Antibody variants against a peptidase A2 domain-containing protein

The target was a peptidase A2 domain-containing protein from Chloroflexota, or possibly one domain of it: MNYAYLSDYAPPAPALQISLGYPAGVLSVGPVTAIVDTGADGTLIPRVLIEDVGAPFVDDVRIRSHWGEWRNAPVFAVDIGVGEMRLPGVEVVGDEWGQEIVLGRNVLNRLVLLLDGPHGLVRLLNSGLALPRGADSCQTDPHWF

The starting binder was an antibody Fv: VH: QVQLQESGPGLVKPSETLSLTCTVSGFSDPDPYIHWVRQAPGKGLEWLGVISTNEKTVYNTPFTSRLTISVDTSKNQFSLKLSSVTAADTAVYYCARLGSSALDHWGQGTLVTVSS VL: EIVLTQSPDFQSVTPKEKVTITCRASQSVKPYLHWYQQKPDQSPKLLIKHASTLQSGIPSRFSGSGSGTDFTLTINSLEAEDAATYYCQQAQSRPLTFGQGTKLEIK

Folding the sequences together gives this model.
């Protein structure tokens, strides 16, 4: 499955198309574009999309900005659909400020991706790569960003 | 390749507990939702419930008092127990994986007959 | 609970002809309706998801349409291997429910 880089960014950003849903429910939001960010610990979703999904609140976490300031942010559980896969109960930060979905390592570590910069494509490779259950799907003290 | 295989006894006596196992392998996703669906001989499909690997379950309403679905993540095994069975529980029992939207992989099914 | 009613219950059809199967929901399921094929003594096989999206590996002679409460599965140029029972299934709300099935036989 191939996904185009976002040319709205300079330089263009790798991205995927994802869908969002209430855990074990319908994926009622999407497809929407999400930025691939291997530098981010966790996944950030605009609060309006969280509300559209009706995602359950999980907890507050402390997150650190790129210049070191800590702030509290709400965490929600969503299902994420990407290609033919469904990632159950992904913990995501609800973002009240930004408009972008940022996929961090708590999602990306469950995927096999090829970033084909010369062609401007992200290739999702669903090759039988399995991770142990509970290895890193939920973060109790994450360092987001 | 994702594969699901149901196993368990083919014959269960009335009033006893039906116990089945679904073994799942070949993942591209480590945390599947597993659904259980049954089909009485010559009849349609009936949804029983769903479990995720974090052990969150949802049961179809008629079964809430008799049905337990569980998972052993160390063995990639999902289990179904249905207590106080009657002849009406005779069916082929399937486990199926929820893909992005639909049940895209099914086990072969196992027939369970409730008879004395 | 959402009841799905399929029509017809049974149809005998000639190879190469077009077949249409309908599914009516008791309330809106938006596009969250799926179609499965089940051959005798086999498990169900996903054909179409979200009313109209063809599952990978399914022949292009299968197509789906509809939204809300009225949905259609179409098989263009029926083949002998398409003899099976077909089920619609809604995922809009729990419990997940299936139509009663439509059995196709080939002449």
């Amino acid at each position: 499955m191939n996904y185009a880089y976002l040319s709205d960014y300079a330089p263009p950003a790798p991205a995927l198309q994802i869908s969002l849903g209430y855990p074990a429910g319908v994926l009622s939001v999407g497809p929407v574009t999400a930025i691939v960010d291997t530098g981010a610990d966790g996944t950030l979703i605009p609060r309006v999309l969280i509300e559209d999904v009706g995602a359950p609140f999980v907890d507050d976490v402390r997150i650190r900005s790129h210049w070191g300031e800590w702030r509290n942010a709400p965490v929600f559980a969503v299902d994420i659909g990407v290609g033919e896969m469904r990632l159950p109960g992904v913990e995501v930060v609800g973002d009240e400020w930004g408009q972008e979905i940022v996929l961090g390592r708590n999602v990306l570590n469950r995927l096999v991706l090829l970033l084909d910069g010369p062609h401007g494509l992200v290739r999702l490779l669903n090759s039988g790569l399995a991770l142990p259950r509970g290895a890193d799907s939920c973060q109790t003290d994450p360092h987001w960003f | 390749q994702v594969q699901l295989q149901e196993s368990g006894p083919g014959l269960v006596k009335p009033s006893e507990t039906l116990s089945l196992t679904c073994t799942v392998s070949g993942f591209s996703d480590p945390d599947p939702y597993i659904h259980w669906v049954r089909q009485a001989p010559g009849k349609g499909l009936e949804w029983l419930g769903v479990i995720s690997t974090n052990e969150k379950t949802v049961y179809n309403t008629p079964f809430t008092s008799r049905l337990t679905i569980s998972v052993d993540t160390s063995k990639n095994q999902f289990s179904l127990k249905l207590s106080s069975v009657t002849a009406a529980d005779t069916a082929v029992y399937y486990c199926a994986r929820l893909g992005s939207s639909a049940l895209d992989h099914w086990g072969q099914g196992t027939l369970v007959t409730v008879s004395s | 609970e959402i009841v799905l009613t399929q029509s017809p219950d049974f149809q005998s059809v000639t190879p190469k002809e077009k077949v249409t199967i309908t599914c009516r929901a008791s309330q809106s399921v938006k596009p969250y309706l799926h179609w499965y094929q089940q051959k005798p003594d086999q498990s169900p096989k996903l054909l179409i998801k979200h009313a109209s999206t063809l599952q990978s590996g399914i022949p292009s002679r299968f197509s789906g349409s509809g939204s809300g409460t009225d949905f259609t599965l179409t098989i263009n140029s029926l083949e002998a291997e398409d003899a099976a029972t077909y089920y619609c299934q809604q995922a809009q709300s729990r419990p997940l429910t299936f139509g009663q099935g439509t059995k196709l036989e080939i002449k």

Binder residues carry H: for the heavy chain or L: for the light chain, and target residues have no prefix. Numbering runs sequentially along each chain. All structures and outcomes here were computed rather than measured, so real binding may differ.

The site consisted largely of loops, including the stretch from Y22 to S28 and the loops bearing E84 and P88, together with D79 and R86 on strands and R110 on a helix. The starting antibody also reached N126, L131 and R133, and made most of its contacts through the heavy chain. Each round was compared with the best design up to that point, the parent sequence.

Round 1 combined P to F at position H:30, in CDR-H1, with L to V at position H:98, in CDR-H3. The proline had rested on L131, its backbone hydrogen bonded to R133, and the leucine had lain against R86. Predicted affinity was lower. The variant could not be placed reliably on the target, and neither substitution could be blamed individually.

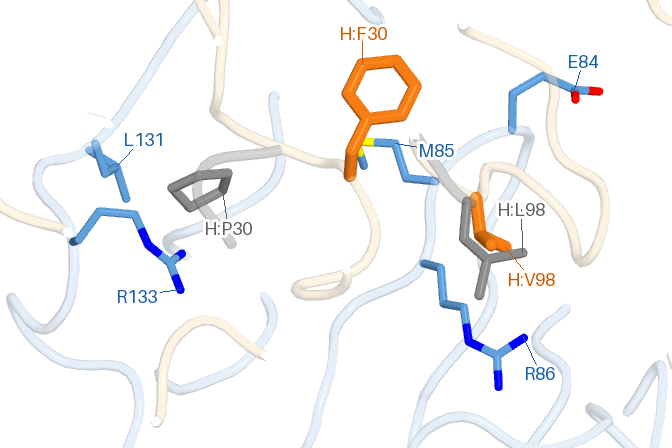
P to F at H:30 and L to V at H:98 are overlaid on the parent pose near R86, L131 and R133, with old side chains gray, new ones orange and target residues blue. Dashes in these pictures mark polar contacts in a single prediction; the text counts only contacts that most of the models share.

Round 2 tried K to Y at position H:56, a CDR-H2 residue with no consistent contact to the target. The substitution was predicted to be damaging. No dependable binding geometry emerged, and the contacts offered no explanation.

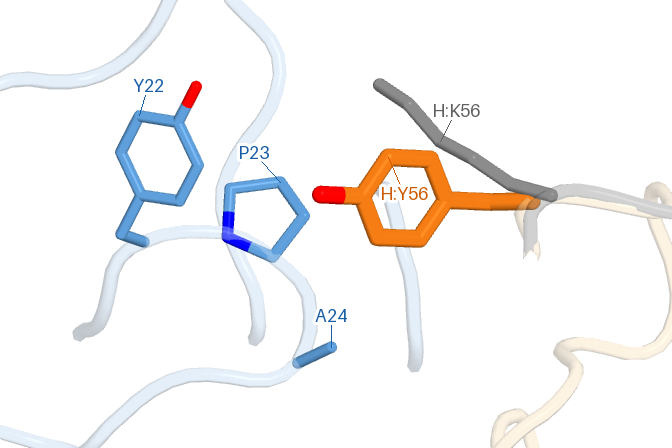
K to Y at H:56 is overlaid on the parent pose beside Y22, P23 and A24.

In the same loop, round 3 changed T to Y at position H:53, where the threonine had only grazed R133. This was predicted to be harmful. The new complex was uncertain, although a large aromatic ring may have been hard to fit in the space of a small threonine.

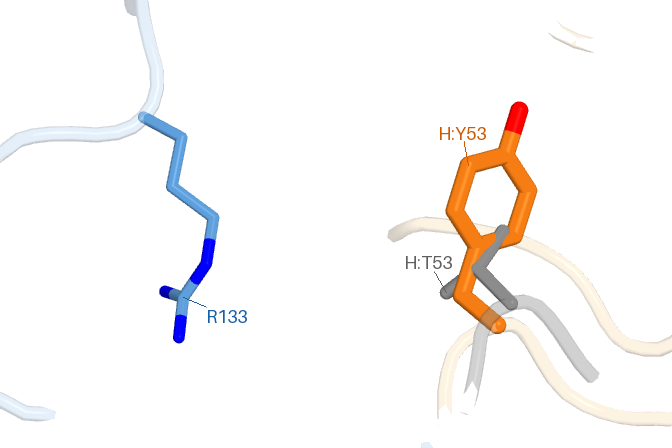
T to Y at H:53 is shown with R133.

Round 4 moved to CDR-L3, with Q to E at position L:92. The glutamine had brushed V26. The variant came out with lower predicted affinity and no well-defined placement. Glutamate has nearly the shape of glutamine, so the added negative charge, close to a nonpolar valine, was a plausible cause.

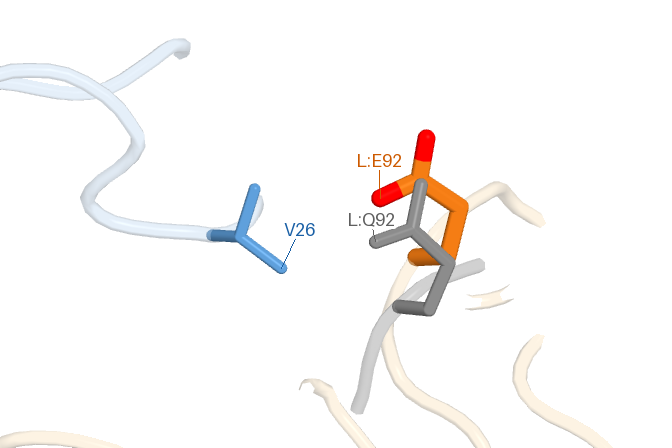
Q to E at L:92 is shown with V26.

Two acidic residues changed in round 5: D to T at position H:31 and D to S at position H:104. The first had touched P88 and formed salt bridges with R110 and R133, while the second had sat near the like charge of E84. Together they were predicted to be damaging, and the binding geometry was unresolved. Any relief of repulsion near E84 apparently fell short, but the two effects could not be separated.

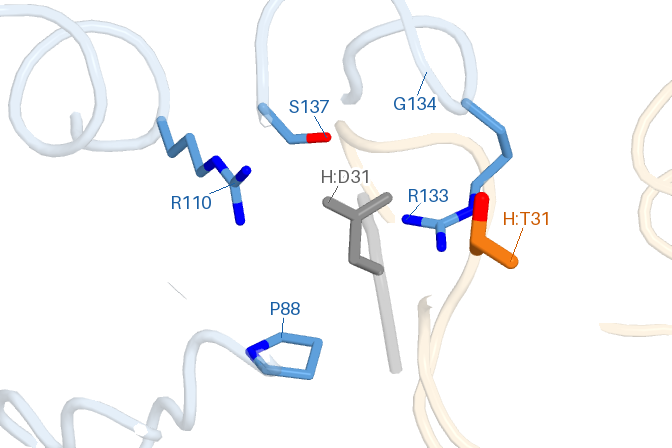
D to T at H:31 is overlaid on the parent pose near P88, R110 and R133.

Round 6 paired L to V at position H:98 with Y to H at position L:32, in CDR-L1. The leucine had contacted R86, and the tyrosine V26. Predicted affinity was lower, with no trustworthy model of the new contacts. Both replacements were smaller, so either might have given up useful packing.

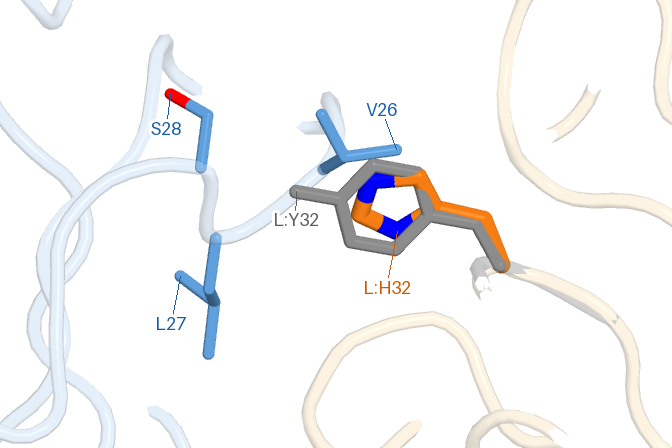
Y to H at L:32 is overlaid on the parent pose beside V26, L27 and S28.

Round 7 made a single substitution, P to Y at position H:30, replacing the proline that met L131 and R133. It was predicted to be harmful, and the antibody's placement was again doubtful. Both variants with an aromatic ring here had now fared poorly, suggesting that the loop preferred proline's compactness or its constrained backbone.

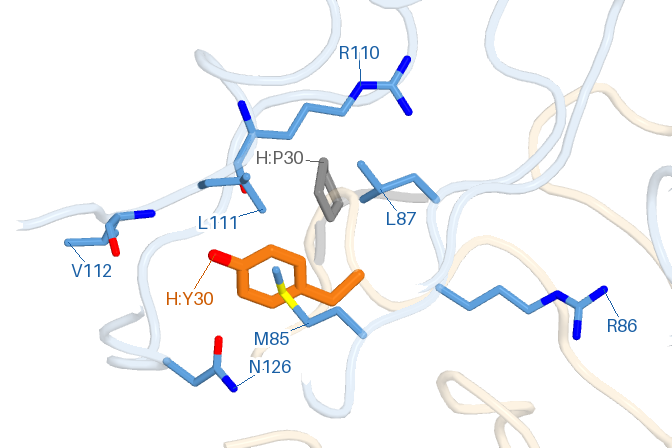
P to Y at H:30 is overlaid on the parent pose near M85, R110 and N126.

Round 8, still working from the starting antibody, changed S to L at position H:100 in CDR-H3. The serine had held R86 through a backbone hydrogen bond. Predicted affinity was higher, and this variant became the parent sequence. Leucine kept that bond and added packing against L27, E84 and R86, although H:Y33 lost its contact with R86. The larger nonpolar side chain probably covered surface that serine could not reach, including L27 and the carbon portions of the charged residues.

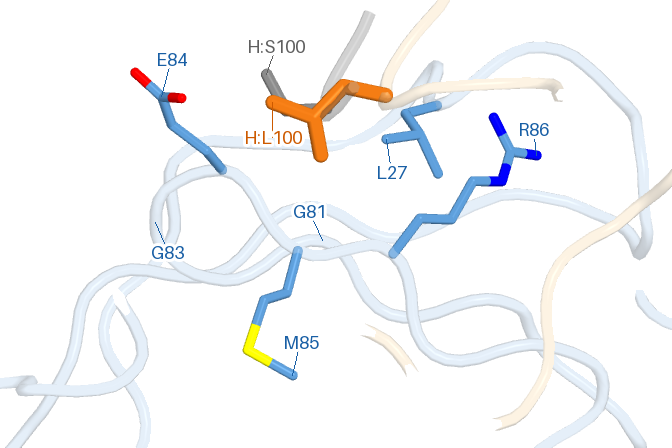
S to L at H:100 is shown with L27, G81, E84 and R86.

Round 9 tested D to Q at position H:31. In the new parent, this aspartate lay against P88 and paired with R110. The substitution was predicted to be tolerated, with about the same result as the parent, and was not carried forward. Glutamine made no lasting contact, and the antibody shifted on the target. The salt bridge therefore seemed dispensable here, perhaps because the shift compensated for it.

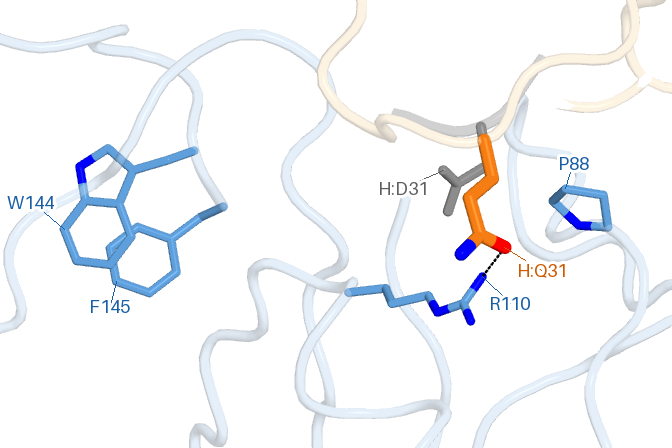
D to Q at H:31 is shown with P88, R110, W144 and F145.

In round 10 came L to Q at position H:100, where leucine had been touching L27, E84 and R86. This lowered predicted affinity, so leucine stayed. Glutamine retained the backbone bond to R86, contacted L27 and G81, and added a hydrogen bond to the backbone of G83. That bond may not have repaid the cost of removing water from an amide. Leucine had now outperformed two polar residues at this position.

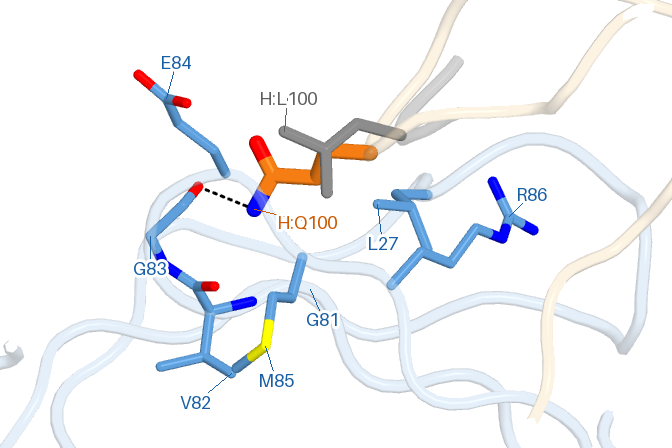
L to Q at H:100 is shown with L27, G81, G83 and R86.

Next door, round 11 substituted G to E at position H:99. The glycine had made only glancing contact with R86. Predicted affinity was far lower, and no credible complex emerged. A nearby arginine does not guarantee a salt bridge: there may have been no room for a side chain, or the loop may have needed backbone angles that favor glycine.

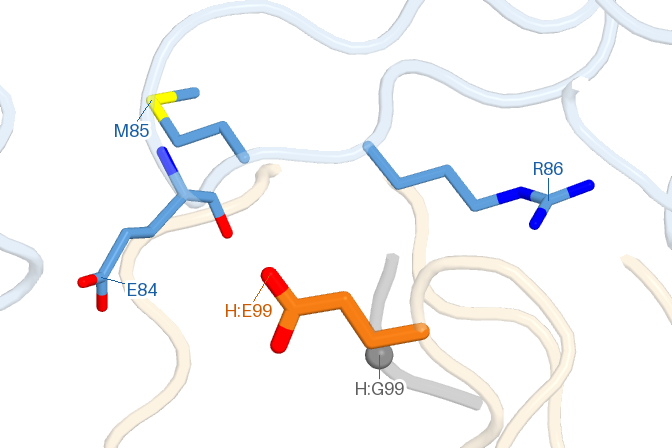
G to E at H:99 is overlaid on the parent pose near E84, M85 and R86.

Round 12 changed Y to R at position H:33 in CDR-H1. The tyrosine had nestled among P23, A24, D79 and P88, hydrogen bonding to D79 and to the backbone of A24. The change was predicted to be severely damaging, and it left the binding geometry uncertain. Arginine could in principle pair with D79, but it probably could not reproduce the combined fit of the ring and its hydroxyl.

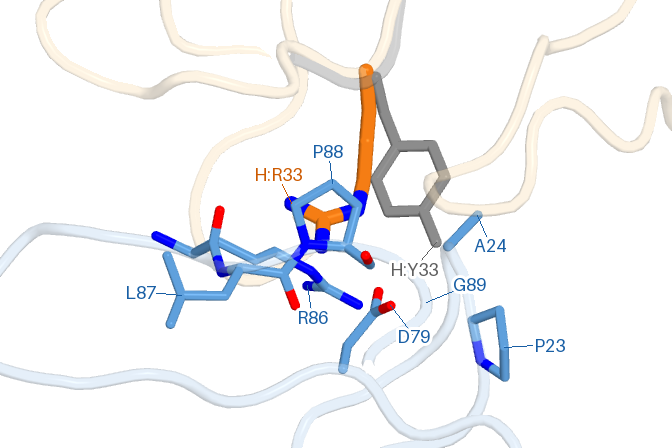
Y to R at H:33 is overlaid on the parent pose among P23, A24, D79 and P88.

Round 13 changed P to Y at position H:32, where the proline had no regular partner on the target. Predicted affinity was much higher, making this the parent sequence. The tyrosine itself only skimmed P88, while H:N54 gained a hydrogen bond to the backbone of P88. Those contacts hardly explained so large a gain. Replacing proline may have let CDR-H1 and the neighboring loop settle more favorably.

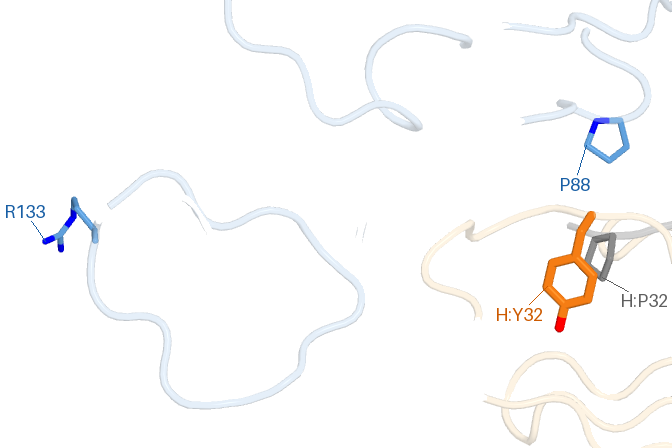
P to Y at H:32 is shown with P88 and R133.

Round 14 combined two CDR-H2 substitutions, N to L at position H:54 and K to Y at position H:56. The asparagine had made that bond to P88, and the lysine still lacked a steady contact. The pair was predicted to be advantageous, and both entered the parent sequence. Leucine gave up the bond and lightly touched P88 and G89, tyrosine settled against P23, and H:L100 lost contact with E84. Aromatic rings often pack well on proline, but this same tyrosine had been unfavorable alone in round 2. The gain could have come from the leucine, the combination or the changed background.

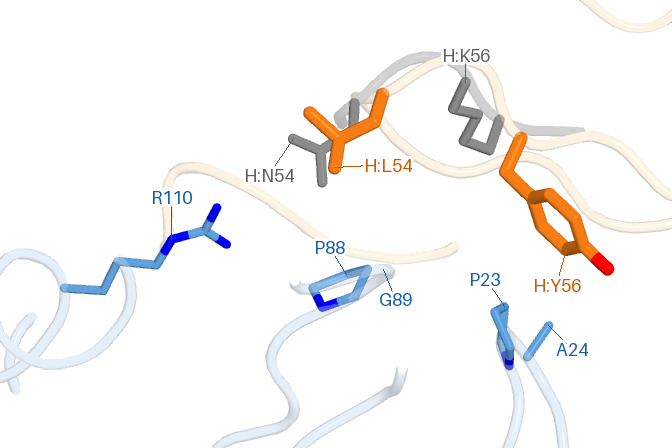
N to L at H:54 and K to Y at H:56 are shown with P23, A24, P88 and G89.

Round 15 joined Y to K at position H:33 with L to V at position H:98. The tyrosine had contacted A24, D79, R86 and P88, with its hydrogen bonds intact, and the leucine had leaned on R86. This combination was predicted to be very harmful, and no reliable complex was obtained. Losing the tyrosine was a likely cause given round 12, although valine had also appeared only in unfavorable pairs.

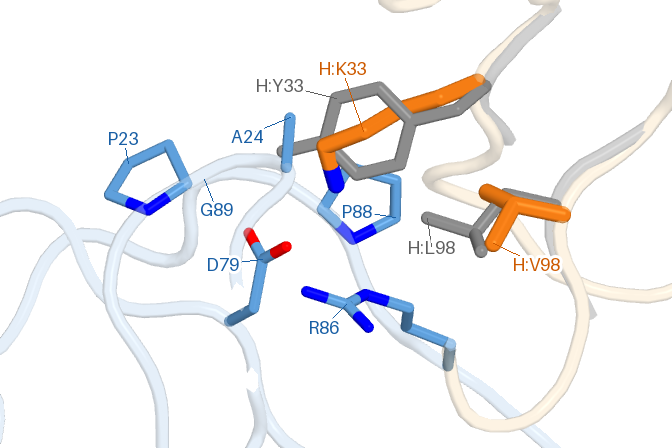
Y to K at H:33 and L to V at H:98 are overlaid on the parent pose near A24, D79, R86 and P88.

Round 16 took Y to N at position H:33 together with Q to I at position L:92. The tyrosine had bridged A24 and D79, whereas the glutamine had just reached Y22 and V26. Predicted affinity fell steeply, and the new contacts could not be established. Asparagine can form hydrogen bonds but was probably too short to stand in for tyrosine. The isoleucine's share remained unknown.

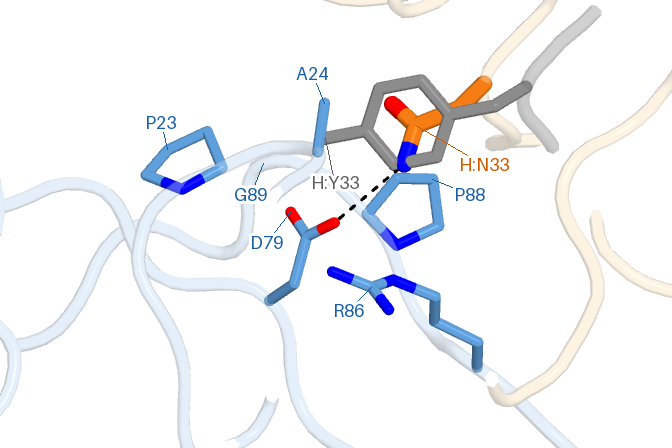
Y to N at H:33 is shown with A24, D79, R86 and P88.

Round 17 changed R to V at position L:94 in CDR-L3. The arginine had lain against Y22 and hydrogen bonded to the backbone of P23. The substitution was predicted to be highly damaging. Valine found no stable contact, though H:L100 regained its contact with E84. A short, nonpolar side chain presumably lacked both the reach and the hydrogen bond donors that this loop called for.

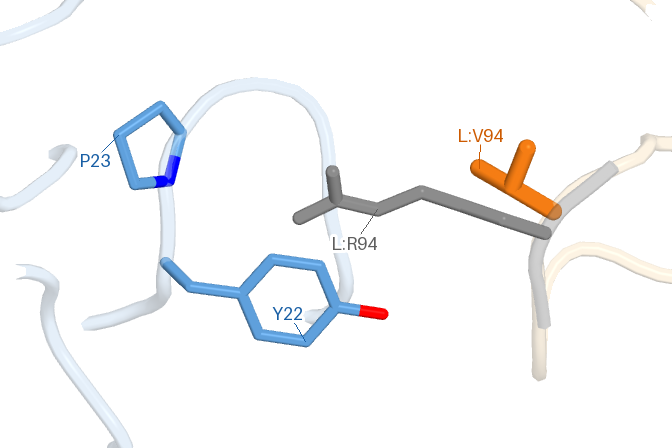
R to V at L:94 is shown with Y22 and P23.

The best design overall was the one from round 14, with a confidently modelled interface and much higher predicted affinity than the start. It carried P to Y at H:32, N to L at H:54, K to Y at H:56 and S to L at H:100.

Its sequence was: VH: QVQLQESGPGLVKPSETLSLTCTVSGFSDPDYYIHWVRQAPGKGLEWLGVISTLEYTVYNTPFTSRLTISVDTSKNQFSLKLSSVTAADTAVYYCARLGLSALDHWGQGTLVTVSS VL: EIVLTQSPDFQSVTPKEKVTITCRASQSVKPYLHWYQQKPDQSPKLLIKHASTLQSGIPSRFSGSGSGTDFTLTINSLEAEDAATYYCQQAQSRPLTFGQGTKLEIK

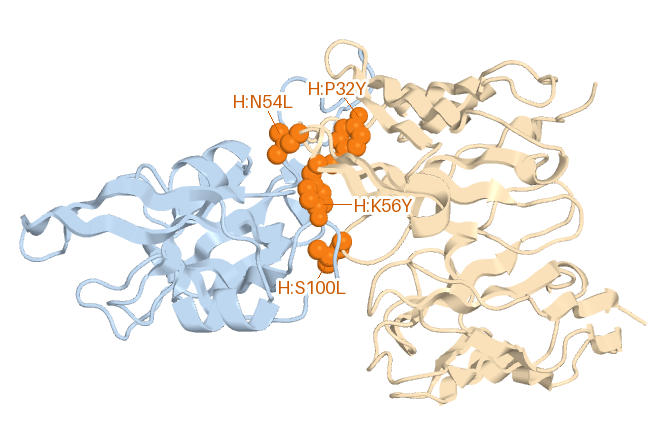
The whole final complex shows the target in pale blue, the binder in pale orange and the side chains that differ from the start as orange spheres.

Taken together, the predictions favored a binder that held both the loop from Y22 to L27 and the surface around D79, R86 and P88. The clearest preferences were for tyrosine at H:33, linking A24 and D79; a long hydrogen bond donor, arginine, at L:94 beside Y22 and P23; and a nonpolar leucine at H:100 against L27. Tyrosine was strongly preferred to proline at H:32 despite little direct contact, while H:L54 and H:Y56 were supported only as a pair. H:L98 and L:Y32 supplied further packing but were never changed alone, and the salt bridge from H:D31 to R110 appeared optional.

The predictions argued against basic or short side chains at H:33, valine at L:94, polar residues at H:100 and glutamate in place of H:G99. In the starting background, they also disfavored aromatic bulk at H:30 or H:53 and a negative charge at L:92.